The target is an RNA-binding protein from Chitinibacteraceae, or possibly one domain of it.

Target sequence: MQMMLGNLPPDTTIDDVRELLESLGVPGVSEITVSAGLGERANALVKLDEAVSSAAVSAICGQLNGHHWKGHDITASHTNLGWG

Starting minibinder: SNYSRAEKLGNLAEAKGLMDEVVRIAKEGRGSPAAKAEIAGKINQIKALARKIADSKEIQRKAEIVLEDAKGASPKMARLLLGFVYKMLLRAIN

This is the structural model for those sequences.
């Protein structure tokens, strides 16, 4: 299962995202990838353990979406972007 | 809201106690049918408490969805899922 975080500050690191997710109690985080977003913003792709159901990932995204962090209202959405 | 802030915090403390029991039973019960039934009962009690903690029906639904996952989770995953619900409900009070 995957979650996409958007509208992150441009200098966001993997460790910054991990700390954010830990502070919010997001369960089952196994992998974090940070990439450049539109403008001077970053995105993060977050992989969650398969034990976290699709419905639970959507509920978690709903709680994170709009969360104010480091001067930005971040976005969070459930994604099914596959490996290939 | 039907409940004061103090009542919501008390309900959250009761829910936390049930969450700790769920994790303990998941570890000690080793997946037995009796342990699974006891866990399911405690999760349902936590769902009922969540309705007394969060005013928003949307937050209640999200909590119930994540709580349902905890019914079949490993001890480690149950702790993580319940931890998320705890933080979600605490924020709903504040």

All the structures and outcomes here come from computation, and none has been measured in an experiment.

The first variant, K87E/R91Y, changes two positively charged residues on the binder's helix 4. Lys87 lightly brushes the target from Glu22 to Gly25, and Arg91 grazes the target's Leu24. The pair ranks far worse than the starting design, which remains the parent, and no reliable complex is predicted. A glutamate at 87 might be repelled by the target's Glu22, but the effects of the two substitutions cannot be separated.

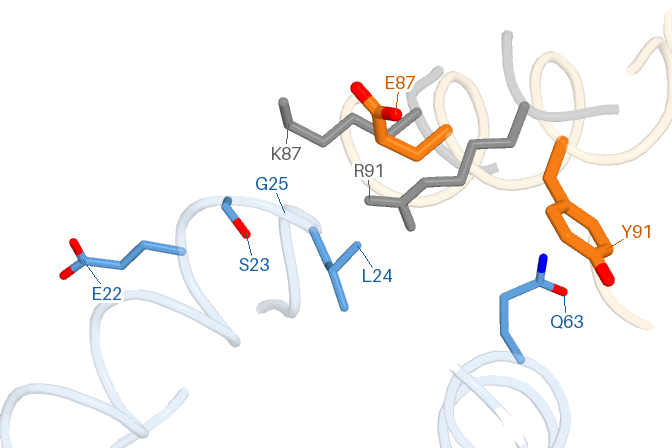
K87E/R91Y near target residues Glu22 to Gly25 and Gln63, with old side chains in gray, new ones in orange and the target's residues in blue. In every panel, a dashed line is a polar contact in that particular model; the discussion ignores those that don't recur across predictions.

F84I replaces an aromatic ring on helix 4 that lies against the target's Gly25, Val26, Pro27, Ile60 and Gln63. Computed binding goes down sharply, and the binder can no longer be placed with confidence. Isoleucine is also hydrophobic, but its shorter, branched shape probably cannot cover the same surface.

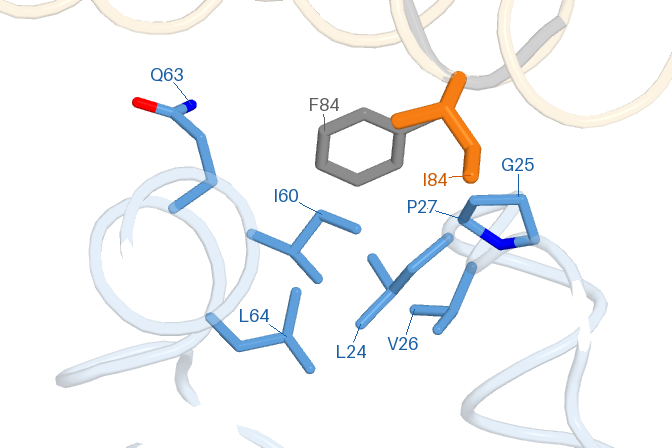
F84I overlaid on the parent's pose, with target residues including Gly25, Pro27, Ile60 and Gln63.

On helix 3, K62I removes a lysine that touches the target's Ala59, Gly62 and Gln63 and hydrogen bonds to that glutamine. The ranking is about the same, so the parent stays. Isoleucine still meets Ala59 and Gln63, though the hydrogen bond is gone and the binder's Phe84 loses touch with the target's Val26. The lysine's bond seems to bring little net benefit.

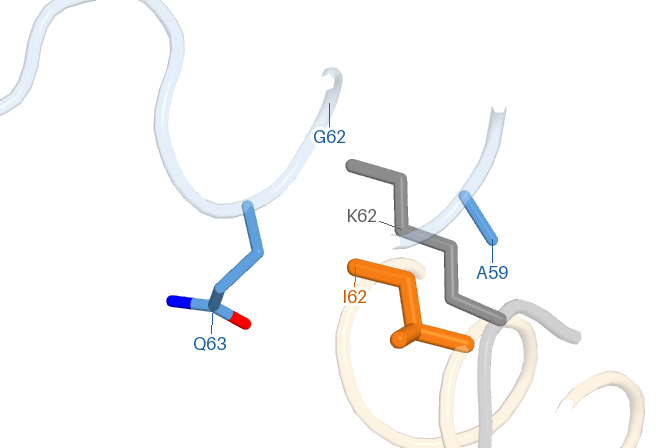
K62I beside the target's Ala59, Gly62 and Gln63.

L80Y puts a large aromatic residue on helix 4, where leucine rests against the target's Pro27. This variant ranks worse and is set aside. Tyrosine keeps the proline contact without adding a partner, while the binder's Phe84 again parts from Val26. K62I tolerates that same loss, so the contacts alone do not explain the drop.

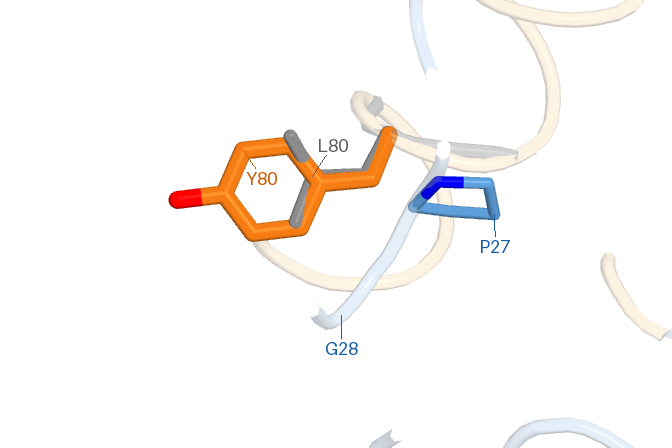
L80Y next to the target's Pro27 and Gly28.

I65L exchanges one isomer for another on helix 3, where Ile65 sits against the target's Ala55 and Ala56. Computed binding goes down, and isoleucine is kept. Leucine holds on to Ala55 but trades Ala56 for Ala59. Alanines have little side chain to rearrange, so the fit here may depend closely on where the binder's residue branches.

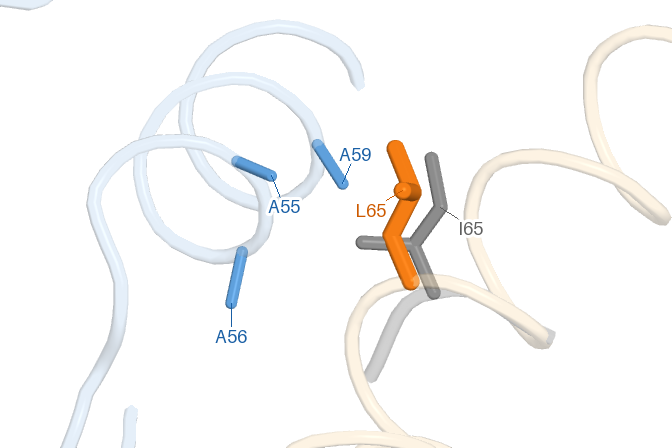
I65L with the target's Ala55, Ala56 and Ala59.

M77V shortens a helix 4 methionine that reaches the target's Asp49. It ranks far worse than the parent and yields no dependable bound structure. Valine probably lacks the reach of the long, flexible methionine, and its branch next to the backbone is also less comfortable in a helix.

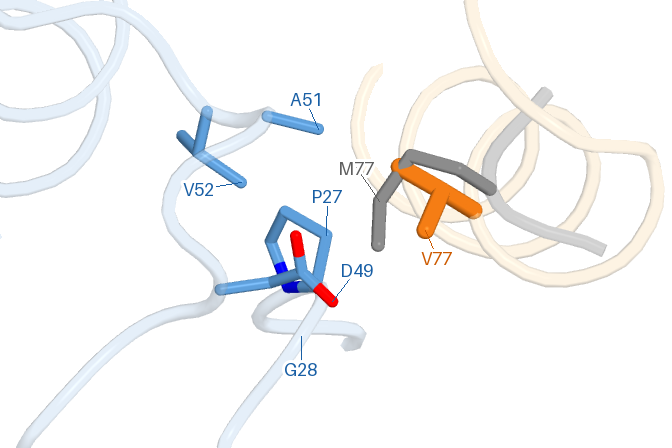
M77V among the target's Pro27, Gly28, Asp49, Ala51 and Val52.

K62G/R91E alters both helices. It removes the lysine lying along the target's Ala59, Gly62 and Gln63, and reverses the charge of the arginine that skims Leu24. Computed binding goes up, and this variant becomes the parent. The binder's Gly62 now only grazes Ala59, and Glu91 makes faint contact with Gln63. Those contacts offer no clear reason for the gain, and this comparison alone cannot assign it to either substitution.

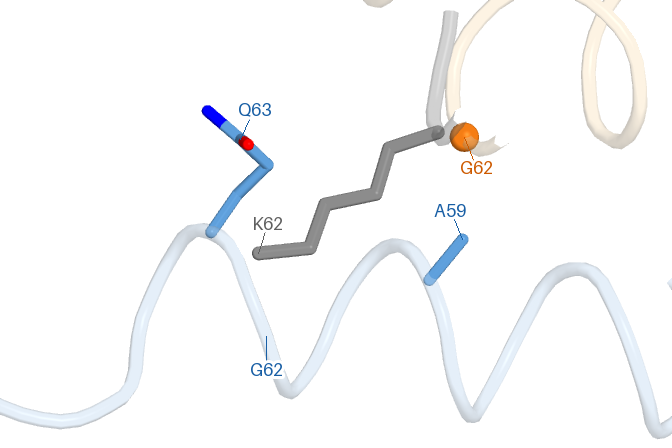
K62G opposite the target's Ala59, Gly62 and Gln63.

D69Y/K87S also involves both helices. Asp69, on helix 3, nestles against the target's Ser53 and hydrogen bonds to both its backbone and its side chain, while Lys87 in this parent leans on the target's Leu24 and Gly25. The variant ranks far worse and is dropped, with no trustworthy placement on the target. Losing the bonds to Ser53 is a plausible cause, although shortening residue 87 may contribute.

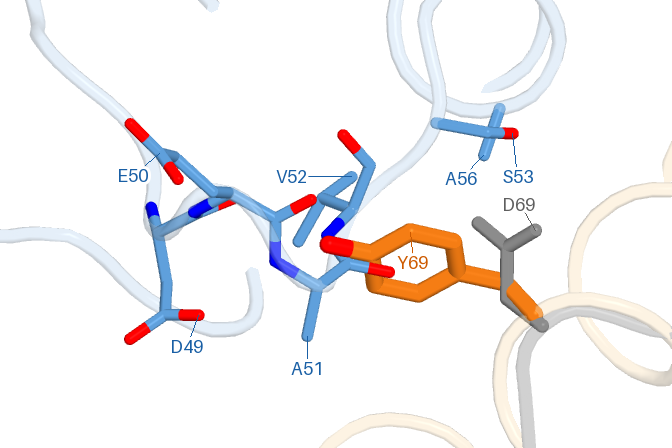
D69Y overlaid on the parent's pose, with target residues Asp49 to Ser53 and Ala56.

D69H changes only the aspartate that bonds to the target's Ser53. Computed binding falls steeply, leaving the arrangement of the complex uncertain. Histidine can form hydrogen bonds, but its bulkier, mostly neutral ring is probably a poor stand-in for a compact carboxylate that can accept them from a backbone NH and a hydroxyl together.

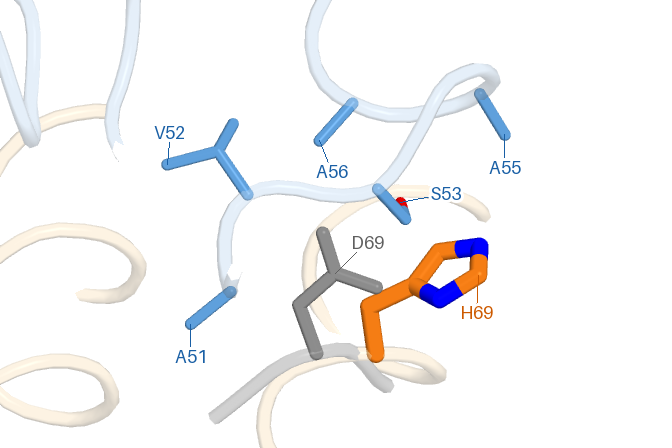
D69H near the target's Ser53 and neighboring Ala51, Val52, Ala55 and Ala56.

R24E reverses a charge on the binder's helix 1, at a position with no consistent target contact. Computed binding is essentially unchanged, and the substitution is not carried forward. Glutamate finds no steady partner either, as expected for a site away from the interface.

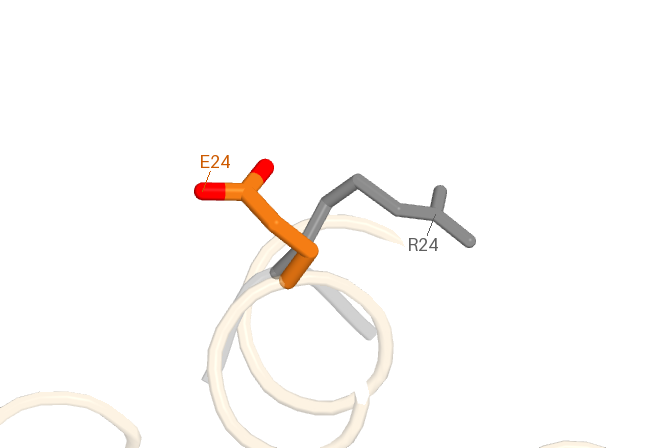
R24E on the binder, with no target residue close enough to be drawn.

D69M puts a flexible, nonpolar side chain in place of the aspartate paired with the target's Ser53. The result ranks far worse, and no convincing complex emerges. Methionine cannot reproduce the carboxylate's hydrogen bonds. Together with the histidine and tyrosine variants, this suggests that the site depends on aspartate's particular size and chemistry, and Asp69 stays.

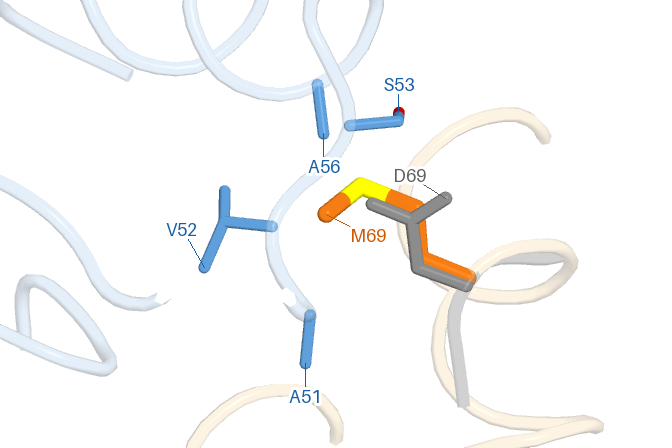
D69M overlaid on the parent's pose, beside the target's Ala51, Val52, Ser53 and Ala56.

E91R returns the original arginine to position 91, where glutamate just reaches the target's Gln63. It ranks better and becomes the new parent. Arginine resumes its light touch on Leu24, which hardly explains the gain, though a positive charge may suit a target surface that includes Glu22. The design now differs from the start only by K62G, so that substitution is favorable by itself, and R91E appears to work against it.

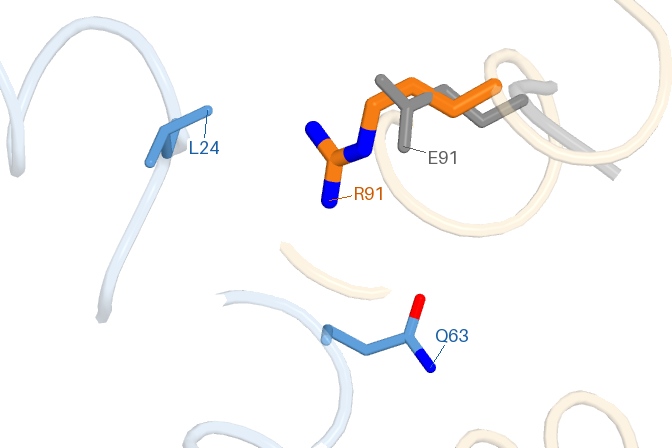
E91R with the target's Leu24 and Gln63.

L80E introduces a negative charge where the binder's leucine meets the target's Pro27. Computed binding goes up, and the parent now carries Glu80 along with Gly62. Glutamate still lies against Pro27 and adds a hydrogen bond to the backbone of Gly28, a target residue that the binder's Met77 now touches too. Its carbon stem seems to do the leucine's job while its tip reaches a polar partner that neither leucine nor tyrosine engages.

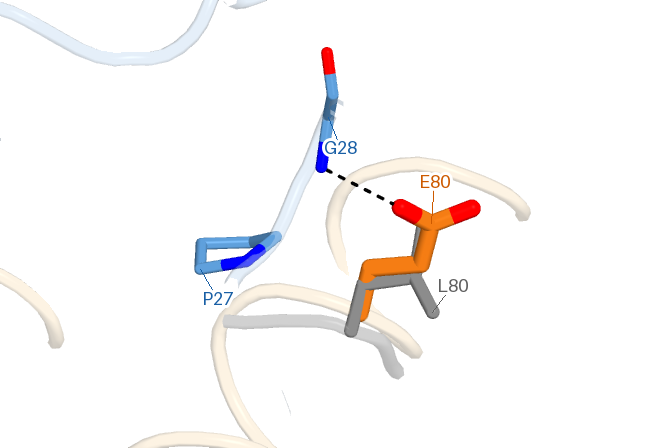
L80E beside the target's Pro27 and Gly28.

I59T places a smaller, more polar residue on helix 3, where isoleucine has only glancing contact with the target's Gln63. The variant ranks level with the parent and is not adopted. Threonine brushes Gln63 in much the same way. Elsewhere, the binder's Lys87 loses a hydrogen bond to the backbone of the target's Glu22, apparently at little cost.

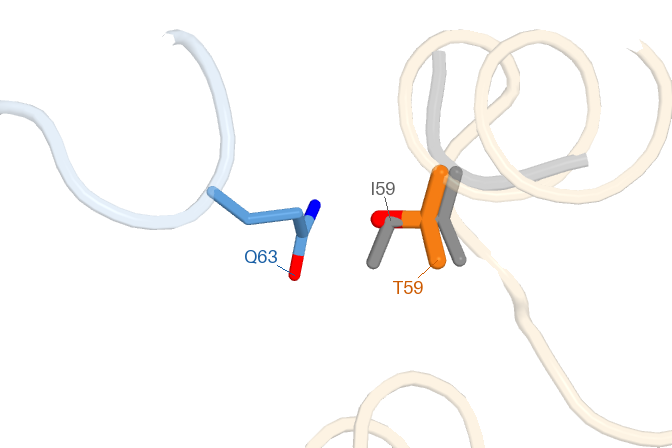
I59T near the target's Gln63.

M77N swaps in a short amide for the methionine, which in this parent spans the target's Pro27, Gly28, Asp49 and Ala51. It ranks worse, so Met77 remains. Asparagine retains only Ala51, and new contacts from the binder's Phe84 to Val26 and Lys87 to Leu24 do not make up the difference. As with valine, the likely problem is a side chain too short to bridge the two target loops.

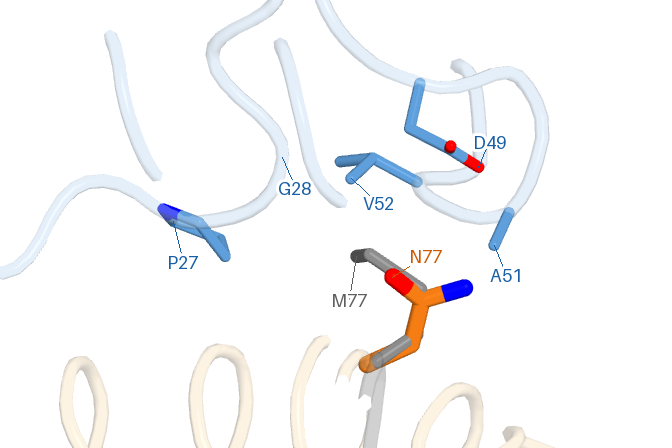
M77N with the target's Pro27, Gly28, Asp49, Ala51 and Val52.

F84E puts a carboxylate where the binder's ring covers the target's Gly25, Pro27, Ile60 and Gln63. Computed binding goes down by a wide margin, and the prediction settles on no clear binding mode. The substitution probably both removes a broad packing surface and forces a charge into a largely nonpolar patch, where shedding its water is costly.

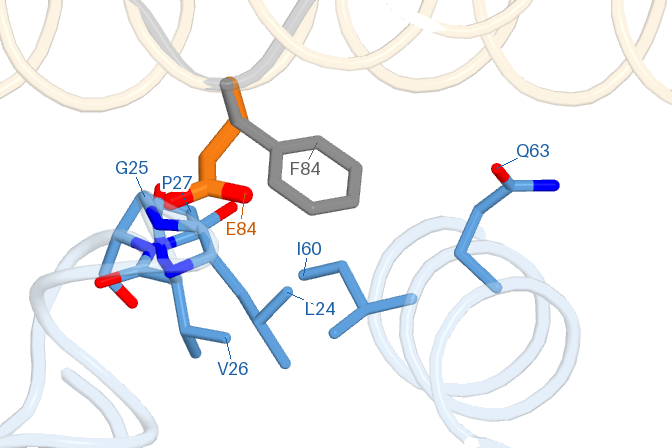
F84E overlaid on the parent's pose, with target residues Leu24 to Pro27, Ile60 and Gln63.

L81E changes another helix 4 leucine that contacts the target's Pro27. This one ranks far worse, with no well-defined complex to inspect. The same exchange helps at position 80, so sharing a target partner does not make two positions equivalent. Neighbors on a helix point about 100 degrees apart, and Leu81 probably faces a more buried space where a charge goes unsatisfied.

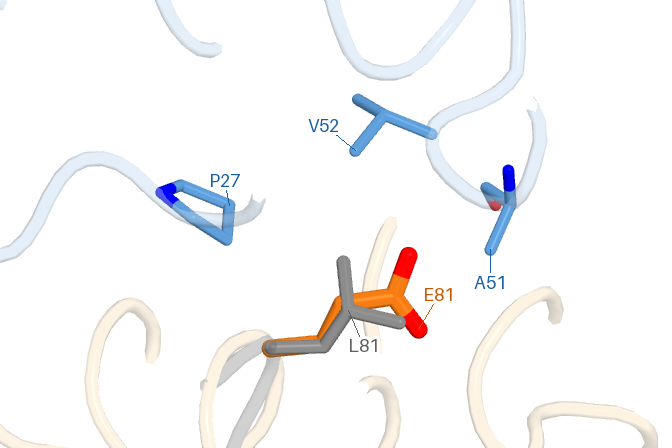
L81E overlaid on the parent's pose, near the target's Pro27, Ala51 and Val52.

G62A/F84N adds a methyl group to the binder's glycine that skims the target's Ala59, and replaces the ring over Gly25, Pro27, Ile60 and Gln63 with a small amide. Computed binding drops far below the parent's, and the binder's position becomes unreliable. The other substitutions at 84 make the missing ring the likelier cause, but G62A is not tested alone.

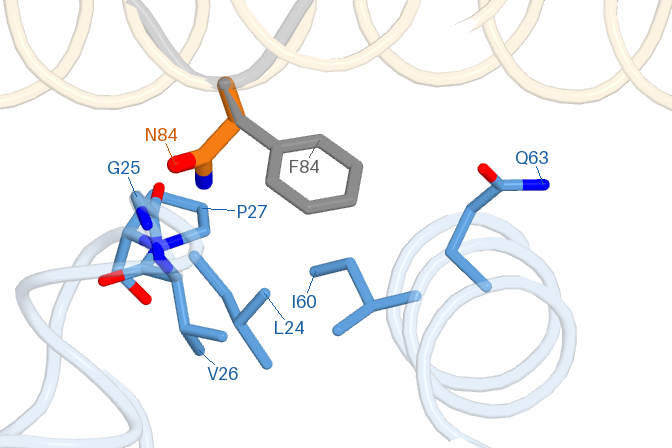
F84N overlaid on the parent's pose, with target residues including Gly25, Pro27, Ile60 and Gln63.

The best design overall is the starting minibinder with K62G/L80E. It ranks far better than the start, and its interface is predicted with confidence.

Final sequence: SNYSRAEKLGNLAEAKGLMDEVVRIAKEGRGSPAAKAEIAGKINQIKALARKIADSKEIQRGAEIVLEDAKGASPKMARELLGFVYKMLLRAIN

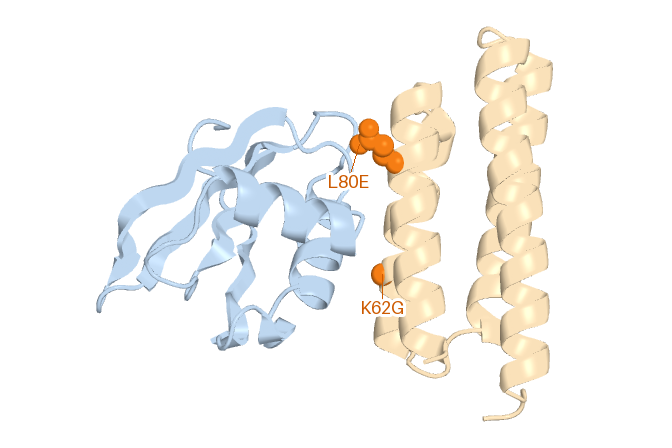
The whole final complex, with the target in pale blue, the binder in pale orange and the changes from the start, K62G/L80E, as orange spheres.

Against this target, the predictions favor a closely fitted nonpolar center supplied by the binder's helices 3 and 4. An aromatic Phe84 covers the target's Gly25, Pro27, Ile60 and Gln63, supported by Leu81 on Pro27 and Met88 on Gln63. A long, flexible Met77 links the target loop bearing Pro27 and Gly28 to the one bearing Asp49 and Ala51. On helix 3, the branched Ile65 fits against the target's Ala55 and Ala56, with Val66 also on Ala56.

Around that center, the predictions favor polar side chains that reach the target's backbone: Asp69 at Ser53, where it also bonds to the side chain, and Glu80 at Gly28. Lys87 bonds to the backbone of the target's Glu22 and Ser23, although no variant isolates its contribution. On the binder's periphery, glycine ranks above lysine at 62 and arginine above glutamate at 91, while the substitutions tried at 24 and 59 make little difference.

The changes to avoid, by these predictions, are giving up the binder's Phe84 ring or Asp69 carboxylate, shortening Met77, putting a negative charge at 81, placing a bulky ring at 80, and moving the branch of Ile65.